Researcher: A tryptophan on a beta strand marks the site of interest on RsfS, the bacterial ribosomal silencing factor. The binder is a nanobody, numbered sequentially rather than by an antibody scheme.

The target sequence is: MAVTPFELARIAAVAADDKKAKDILVLDLSDQTDVCDYFVICTGDNARMADSIVDEIREKIRKNTGLSPLSTEGREGLKWILVDYGSVVVHVFQPEVRDYYRLERLWEDAPRVDVGLEA

The starting nanobody is: EVQLVESGGGLVQPGGSLTLSCAASGFTLSEYVTAWYRQAPGKKRELVAGVLINGITGYMDSVKGRFTISRDNAKNSVYLQMNSLRAEDTAVYYCAAFDLEDPDSDYWGQGTLVTVSS

Predicted complex (target, then binder):
């Protein structure tokens, strides 16, 4: 079964939204790097929520696509978790880490992608 | 011992170029998110450029097109090539490495001064 990078990013974003992640952002990096096509960035208010967001993303992607992450970093600390699916890289932050480093500003020029996450 | 050591700073005329280096010891730099920050006198430290663990690079708008970040895993180092330097680039430049498992235990270098003077 083939899934497009966009579909993969959408599944991740919807899963994050289902777990009440905040400030969900999908960036199209296809013109800025050839390493991946999309970032999915979101915030969990605390460690338990961040962990729950990551679990839901992994579960939904596994169920819908059969894919597992190439790597997962930050899973013990739960302050900044990076889940690498190759074409899509997911970032889950707690608020203090996201605000302090502000790393999404490095790709401020990247087009934001609307994946249909309304109330 | 765990260290980040910056080098390559100096005095340069506007329009000039410098290459900053950041060498890591005691840990494998490619397992960390690395970034360059700078702090001008009287200002807050600001982000300049970064490279993620998977090699994706990014830049603040103020330096995009003029600065290039790169990582050499064999030398356990990250570099900042700075071209077309301007007076407003004058600052102490810091290399930082962030461990995603414990982002509060990040590593910072001592800084290297870049002065762009007309």
């Amino acid at each position: 079964m083939a899934v497009t990078p966009f579909e993969l990013a959408r599944i991740a974003a919807v899963a994050a939204d289902d777990k009440k992640a905040k400030d969900i952002l999908v960036l199209d990096l296809s013109d800025q790097t050839d390493v991946c096509d999309y970032f999915v960035i979101c915030t969990g208010d605390n460690a338990r929520m961040a962990d729950s967001i990551v679990d839901e993303i992994r579960e939904k992607i596994r169920k819908n696509t059969g894919l597992s992450p190439l790597s997962t970093e930050g899973r013990e600390g739960l302050k900044w978790i990076l889940v690498d699916y190759g074409s899509v890289v997911v970032h889950v932050f707690q608020p203090e880490v996201r605000d302090y480093y502000r790393l999404e500003r490095l790709w401020e020029d990247a087009p934001r992608v609307d994946v249909g996450l309304e109330a | 011992e765990v260290q980040l050591v910056e080098s390559g700073g100096g005095l340069v005329q506007p329009g000039g170029s410098l290459t900053l280096s950041c060498a890591a010891s005691g840990f494998t730099l490619s397992e960390y998110v690395t970034a360059w920050y700078r702090q001008a006198p009287g200002k807050k430290r600001e982000l300049v450029a970064g490279v993620l663990i998977n090699g994706i690079t990014g830049y603040m708008d103020s330096v995009k097109g003029r600065f290039t970040i790169s990582r050499d895993n064999a030398k356990n180092s990250v570099y900042l090539q700075m071209n077309s330097l301007r007076a407003e680039d004058t600052a102490v430049y810091y290399c930082a490495a962030f461990d995603l498992e414990d982002p509060d235990s990040d590593y910072w270098g001592q800084g290297t001064l870049v002065t762009v003077s007309s």

Modeller: Every structure and outcome here is computed, with no laboratory measurement behind it.

Researcher: Predict what isoleucine in place of the binder's Leu29 does to target engagement.

Modeller: Probably no change. Neither side chain makes lasting contact with the target from this CDR1 position, so the starting nanobody remains the working design.

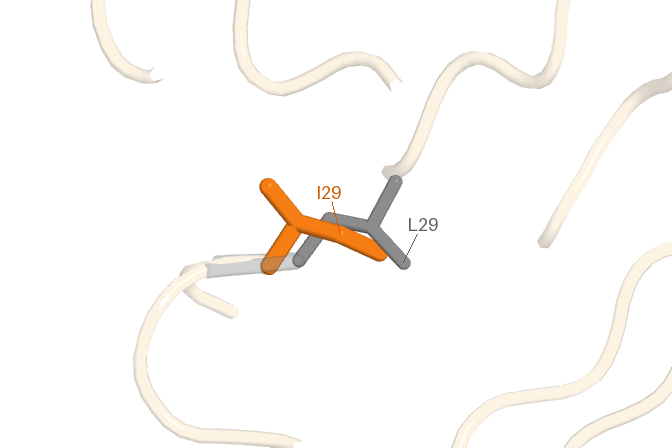
Isoleucine in place of Leu29, with the old side chain gray and the new one orange; target residues, blue in close-ups, are too distant to appear. These views use one predicted model apiece and draw its polar contacts as dashes; only those that persist from model to model count as bonds in the text.

Researcher: What's the binding outcome of isoleucine in place of Phe98?

Modeller: A predicted improvement. In CDR3, phenylalanine rests against the target's Tyr101, whereas isoleucine meets both that ring and the target's Trp80. The smaller, branched side chain may fit better between them. This swap joins the working design.

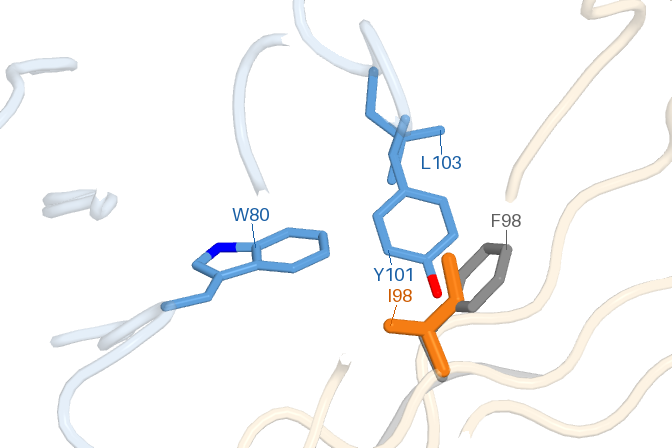
Isoleucine in place of Phe98, with target Trp80, Tyr101 and Leu103.

Researcher: Where does proline in place of Thr28 land relative to the working design?

Modeller: On par, by prediction. Neither residue engages the target from this part of CDR1. A hydrogen bond appears between binder Asn54 and target Asp84, without evident benefit, and the swap is left out.

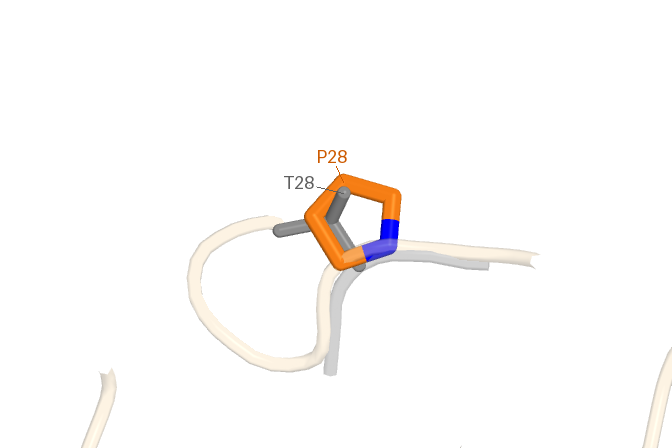
Proline in place of Thr28, with no target residue near enough to draw.

Researcher: Does arginine in place of Leu52 give the target a stronger partner?

Modeller: No, a far weaker one is predicted. This CDR2 leucine lies against the target's Phe39 and Trp107. With arginine, the binder cannot be placed reliably, so its new contacts are unknown. Burying a charge among those rings is probably costly. Leucine stays.

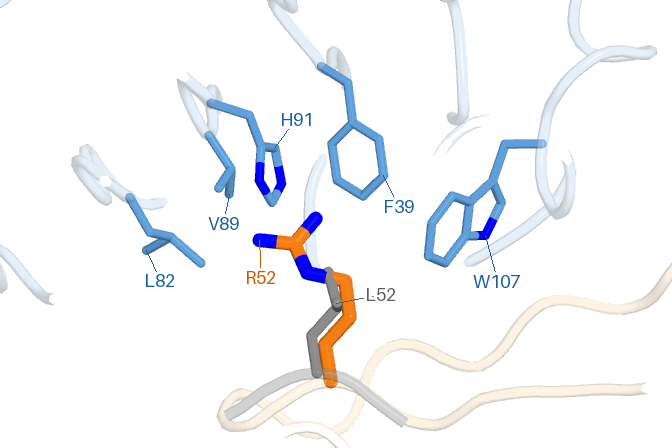
Arginine in place of Leu52, with target Phe39, His91 and Trp107.

Researcher: With arginine in place of Tyr32 and asparagine in place of Glu101, do we lose affinity?

Modeller: No, we are predicted to gain it, and both swaps carry forward. Position 32 in CDR1 has no stable contact before or after. In CDR3, Glu101 hydrogen-bonds to the target's backbone from Gly74 to Gly77, but sits near the negative Glu76 in that loop. Asparagine still touches Gly74 and Glu76 and keeps the bond to Glu76's backbone. Relief of repulsion may explain the gain, though neither swap is tested alone.

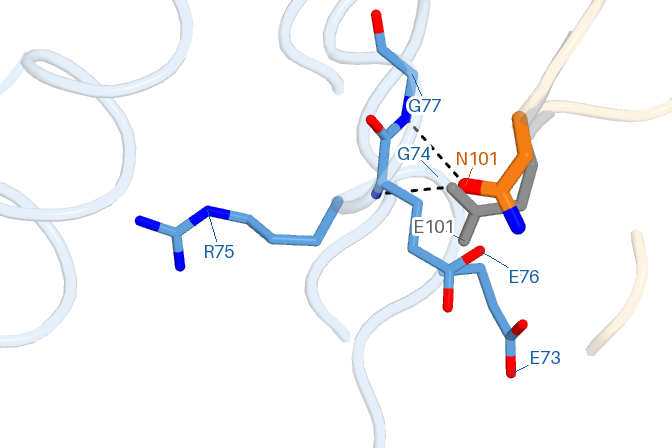
Asparagine in place of Glu101, with target Glu73 through Gly77.

Researcher: Predict the consequence for engagement of histidine in place of Gly50.

Modeller: Probably weaker engagement. This CDR2 glycine only grazes target Leu106. Histidine presses against it, but binder Leu52 loses target Phe39 and Trp107, and binder Tyr37 loses its hydrogen bond to the backbone of target Tyr101. The added bulk seems to disturb neighbouring contacts, and glycine stays.

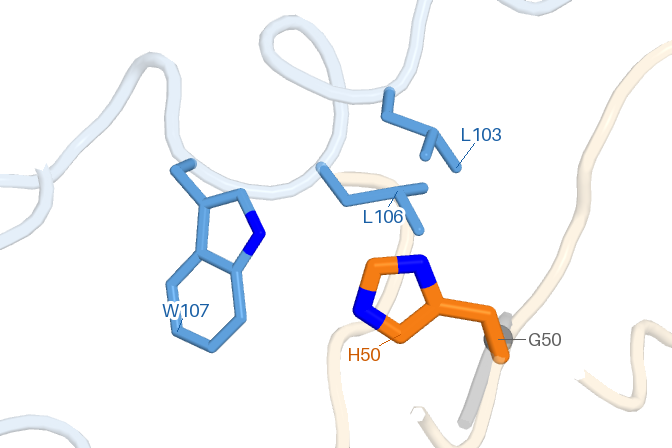
Histidine in place of Gly50, with target Leu103, Leu106 and Trp107.

Researcher: What happens to binding with isoleucine in place of Asn54 and arginine in place of Ile98?

Modeller: A large predicted reduction. In CDR2, position 54 trades its hydrogen bond to target Asp84 for packing against Leu82, Asp84 and Val89. Arginine at 98 keeps target Tyr101 but loses Trp80, and binder Tyr37's hydrogen bond goes too. Covering an acid with hydrocarbon could hurt, as could putting a charge in a nonpolar spot. Neither swap is kept.

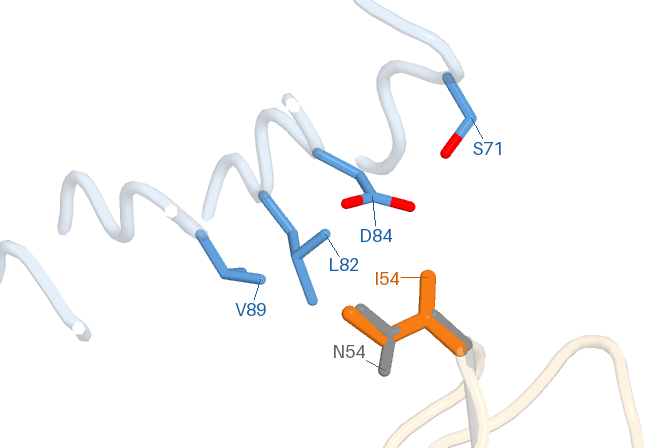
Isoleucine in place of Asn54, with target Leu82, Asp84 and Val89.

Researcher: Where does phenylalanine in place of Ile98 land?

Modeller: Below the working design, in the prediction. This reversal keeps target Tyr101 but gives up Trp80. Binder Pro103 also loses contacts, and binder Asp104 loses its salt bridge to target Lys79. That supports isoleucine as the better fit, and it stays.

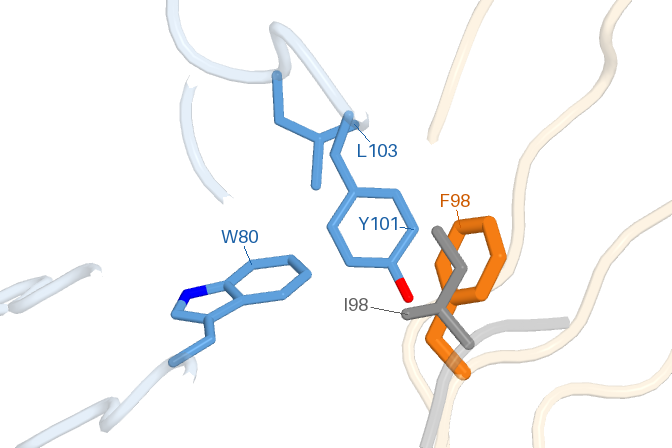
Phenylalanine in place of Ile98, with target Trp80, Tyr101 and Leu103.

Researcher: Do tyrosine in place of Val33 and tryptophan in place of Asn54 make a stronger partner?

Modeller: No, a much weaker one is expected. Tyrosine in CDR1 touches target Trp80, as valine does. Tryptophan covers target Leu82, Asp84 and Val89 but gives up the hydrogen bond to Asp84. Crowding or burial of that acid may be responsible, though the swaps' effects cannot be separated. Both are dropped.

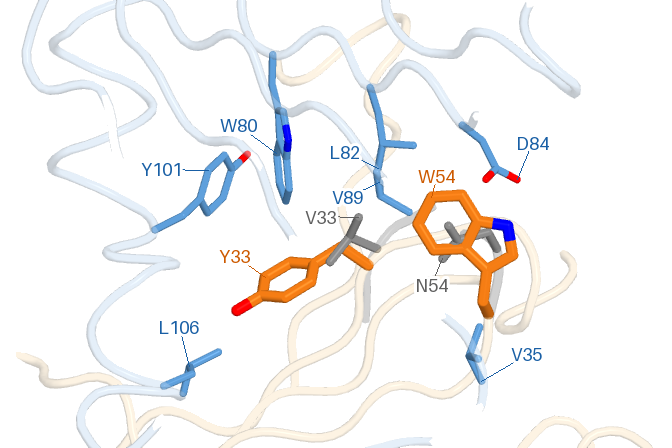
Tyrosine in place of Val33 and tryptophan in place of Asn54, with target Trp80, Leu82, Asp84 and Val89.

Researcher: If we put serine in place of Leu52 and arginine in place of Gly58, do we lose affinity?

Modeller: Yes, predicted affinity falls sharply. Beforehand, Leu52 contacts target Phe39, His91 and Trp107, while Gly58, also in CDR2, skims target Leu106 and Trp107. Afterwards, no dependable arrangement emerges. Serine may leave a hydrophobic space unfilled, or arginine may lack room. The working design stands.

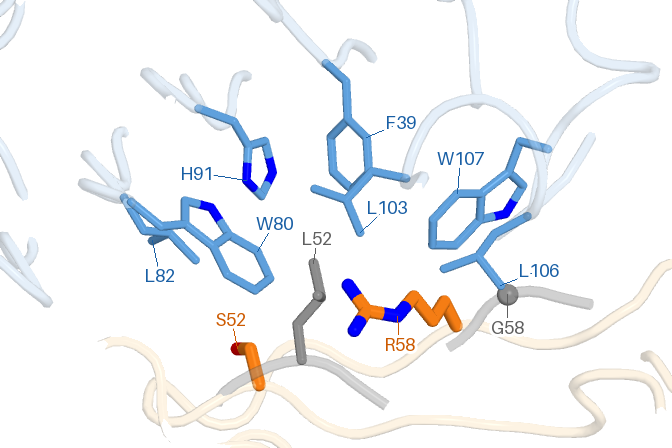
Serine in place of Leu52 and arginine in place of Gly58, with target Phe39, His91, Leu106 and Trp107.

Researcher: Predict how alanine in place of Pro103 affects engagement.

Modeller: Probably no change. This CDR3 proline touches target Lys79 and Val97, and its backbone hydrogen-bonds to target Tyr101. Alanine only brushes Lys79 and Tyr101, and binder Asn54 loses its bond to target Asp84. Those contacts appear dispensable here, but with nothing gained, proline stays.

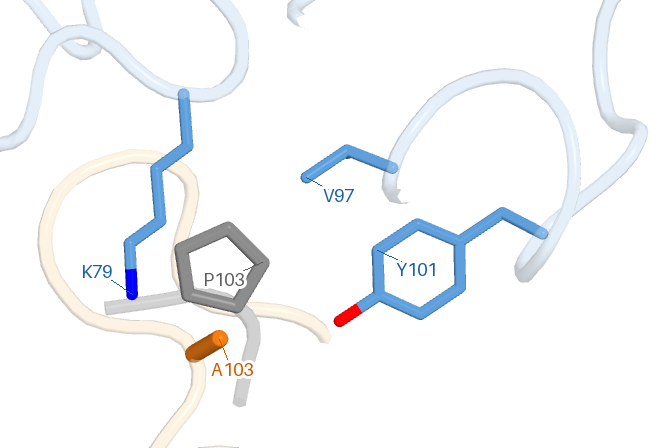
Alanine in place of Pro103, with target Lys79, Val97 and Tyr101.

Researcher: What's the binding outcome of leucine in place of Ser105?

Modeller: A computed improvement, which enters the working design. Neither residue holds a contact with the target, so direct packing doesn't explain it. Elsewhere in CDR3, Leu100 gains a backbone-to-backbone hydrogen bond with target Trp80, Asn101 meets target Gly77, and Asp102 forms a salt bridge with target Lys79. Binder Tyr37's hydrogen bond is lost, and Pro103 leaves target Lys79 and Val97. The loop may be settling differently.

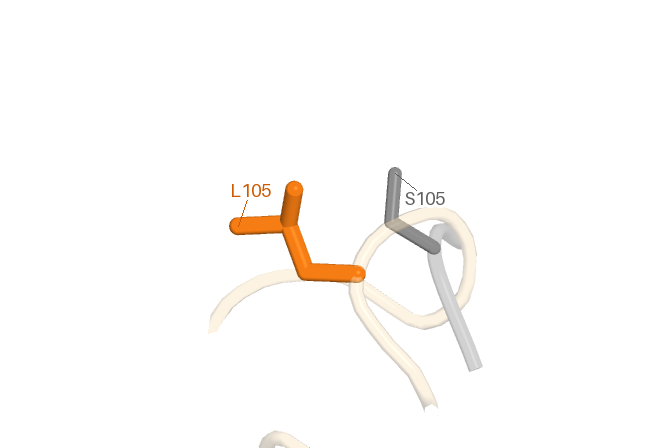
Leucine in place of Ser105, with no target residue close enough to show.

Researcher: Where does phenylalanine in place of Leu52 land against that design?

Modeller: On par, as modelled. It keeps leucine's contacts with target Phe39 and Trp107 and adds Trp80, His91 and Leu103. This patch seems to accept a larger hydrophobic residue without rewarding it, so leucine remains.

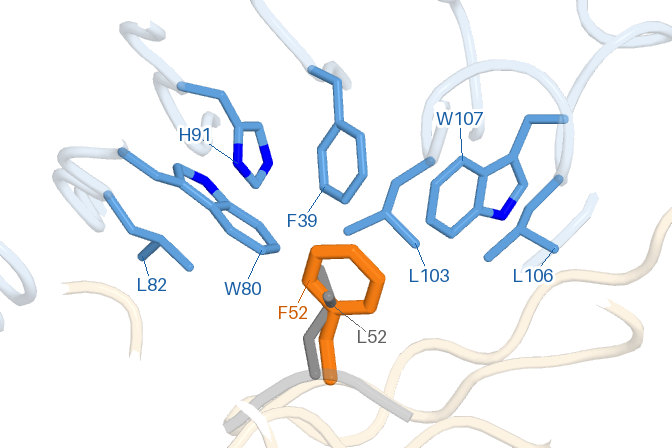
Phenylalanine in place of Leu52, with target Phe39, Trp80, His91, Leu103 and Trp107.

Researcher: Does leucine in place of Pro103 give the target a stronger partner?

Modeller: No, a far weaker one is predicted. Proline now rests on target Tyr100 and Tyr101, while leucine reaches Lys79, Val97 and Tyr101. Meanwhile, target Trp80 loses both its packing with binder Ile98 and its backbone bond with binder Leu100. The larger side chain may pull CDR3 out of position. It is not adopted.

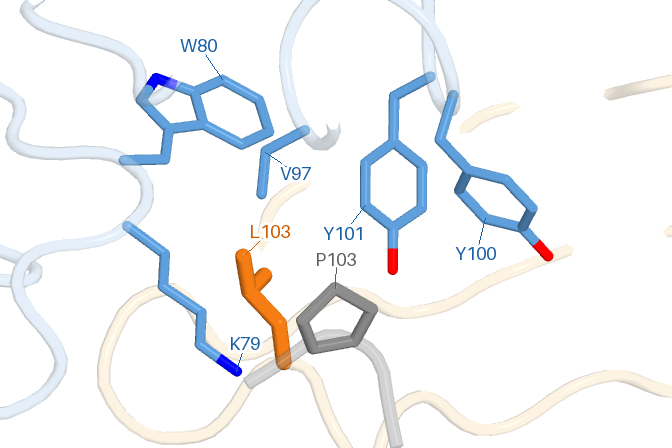
Leucine in place of Pro103, with target Lys79, Trp80, Val97, Tyr100 and Tyr101.

Researcher: With methionine in place of Pro103, do we lose affinity?

Modeller: Yes, modelled affinity falls. Methionine leaves target Tyr100 and touches Lys79, Trp80, Val97 and Tyr101, but the binder's Ile98 and Leu100 lose the same interactions with Trp80. Since alanine is tolerated in the earlier design, bulk looks like the problem, perhaps softened by methionine's flexibility. Proline stays.

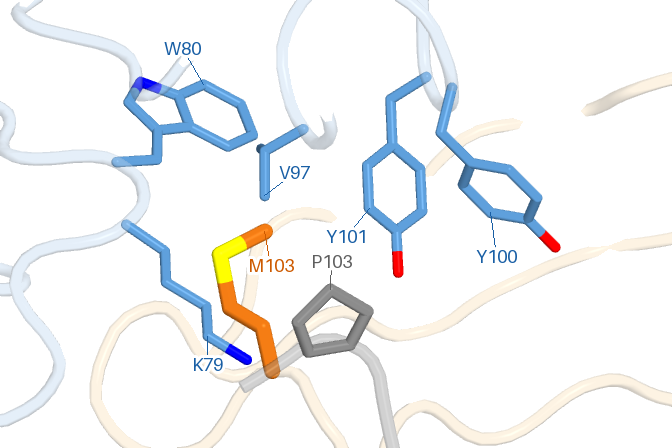
Methionine in place of Pro103, with target Lys79, Trp80, Val97, Tyr100 and Tyr101.

Researcher: Predict engagement with leucine in place of Ile56 and proline in place of Gly58.

Modeller: Probably much weaker. In CDR2, leucine keeps target Val35, Phe39 and Trp107, exchanging Cys36 for Thr33. Proline presses on target Leu106 and Trp107, which glycine scarcely reaches. However, binder Thr57 loses its backbone hydrogen bond to Trp107, and binder Val33 and Leu47 lose target Trp80 and Leu103, respectively. Proline may distort the backbone, but leucine could contribute too. Neither carries forward.

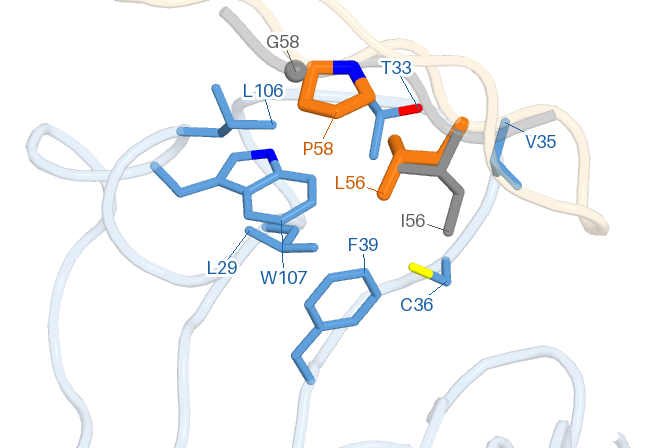
Leucine in place of Ile56 and proline in place of Gly58, with target Val35, Cys36, Phe39, Leu106 and Trp107.

Researcher: What's the binding outcome of arginine in place of Gly50 and phenylalanine in place of Asp102?

Modeller: A large predicted reduction. In the working design, Gly50 lightly touches target Leu106 and Asp102 pairs with target Lys79. The variant has no trustworthy placement from which to read contacts. Crowding at 50 would agree with the histidine result, but removing the salt bridge could also matter. Both swaps are dropped.

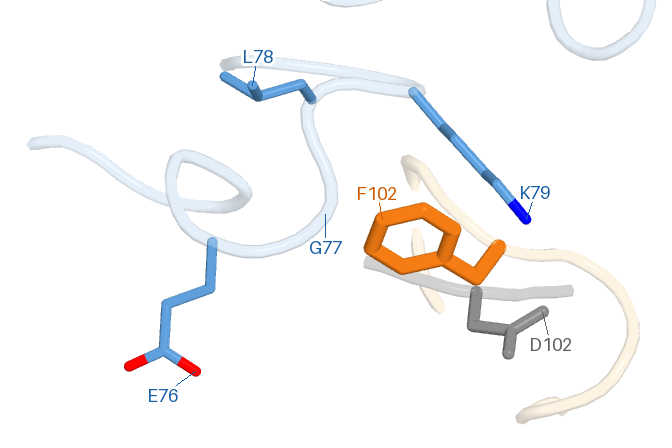
Phenylalanine in place of Asp102, overlaid on the earlier design's pose, with target Glu76 through Lys79.

Researcher: Which design is best overall?

Modeller: The one with arginine in place of Tyr32, isoleucine in place of Phe98, asparagine in place of Glu101 and leucine in place of Ser105. It is predicted to bind far better than the start, and its interface is modelled with confidence.

Its sequence is: EVQLVESGGGLVQPGGSLTLSCAASGFTLSERVTAWYRQAPGKKRELVAGVLINGITGYMDSVKGRFTISRDNAKNSVYLQMNSLRAEDTAVYYCAAIDLNDPDLDYWGQGTLVTVSS

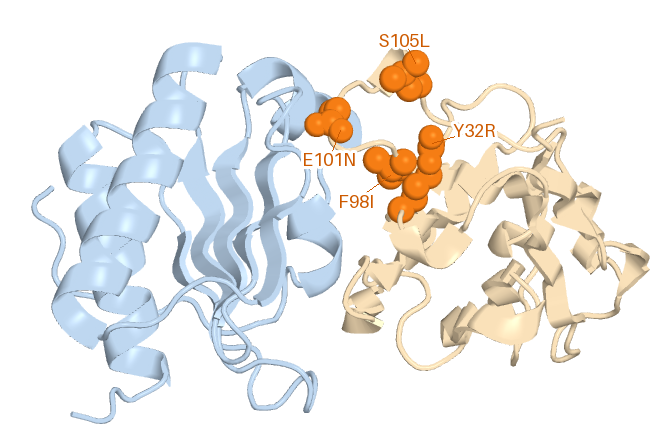
The final complex, with the target pale blue, the binder pale orange and the changed side chains as orange spheres.

Researcher: What does this target want from a binder?

Modeller: The predictions favor well-fitted hydrophobic side chains against its aromatic residues. That means leucine or phenylalanine at binder position 52, alongside Ile56, against target Phe39 and Trp107. It also means isoleucine at 98 against target Trp80 and Tyr101, with binder Val33 also on Trp80. Backbone hydrogen bonds accompany this packing, from binder Thr57, Tyr59 and Leu100 to target Trp107, Leu106 and Trp80, respectively.

The favored CDR3 has Asp102 beside target Lys79 and leucine at 105, which seems to help indirectly. It also sets neutral Asn101 by target Glu76, though that gain comes jointly with binder Arg32.

The predictions favor keeping glycine at 50 and proline or alanine at 103, and avoiding arginine at 52. Glycine at 58 and asparagine at 54 also look worth keeping, on the weaker evidence of paired swaps. Above all, they disfavor bulk that adds local contacts while loosening the binder's hold on the target's Trp80 or Trp107.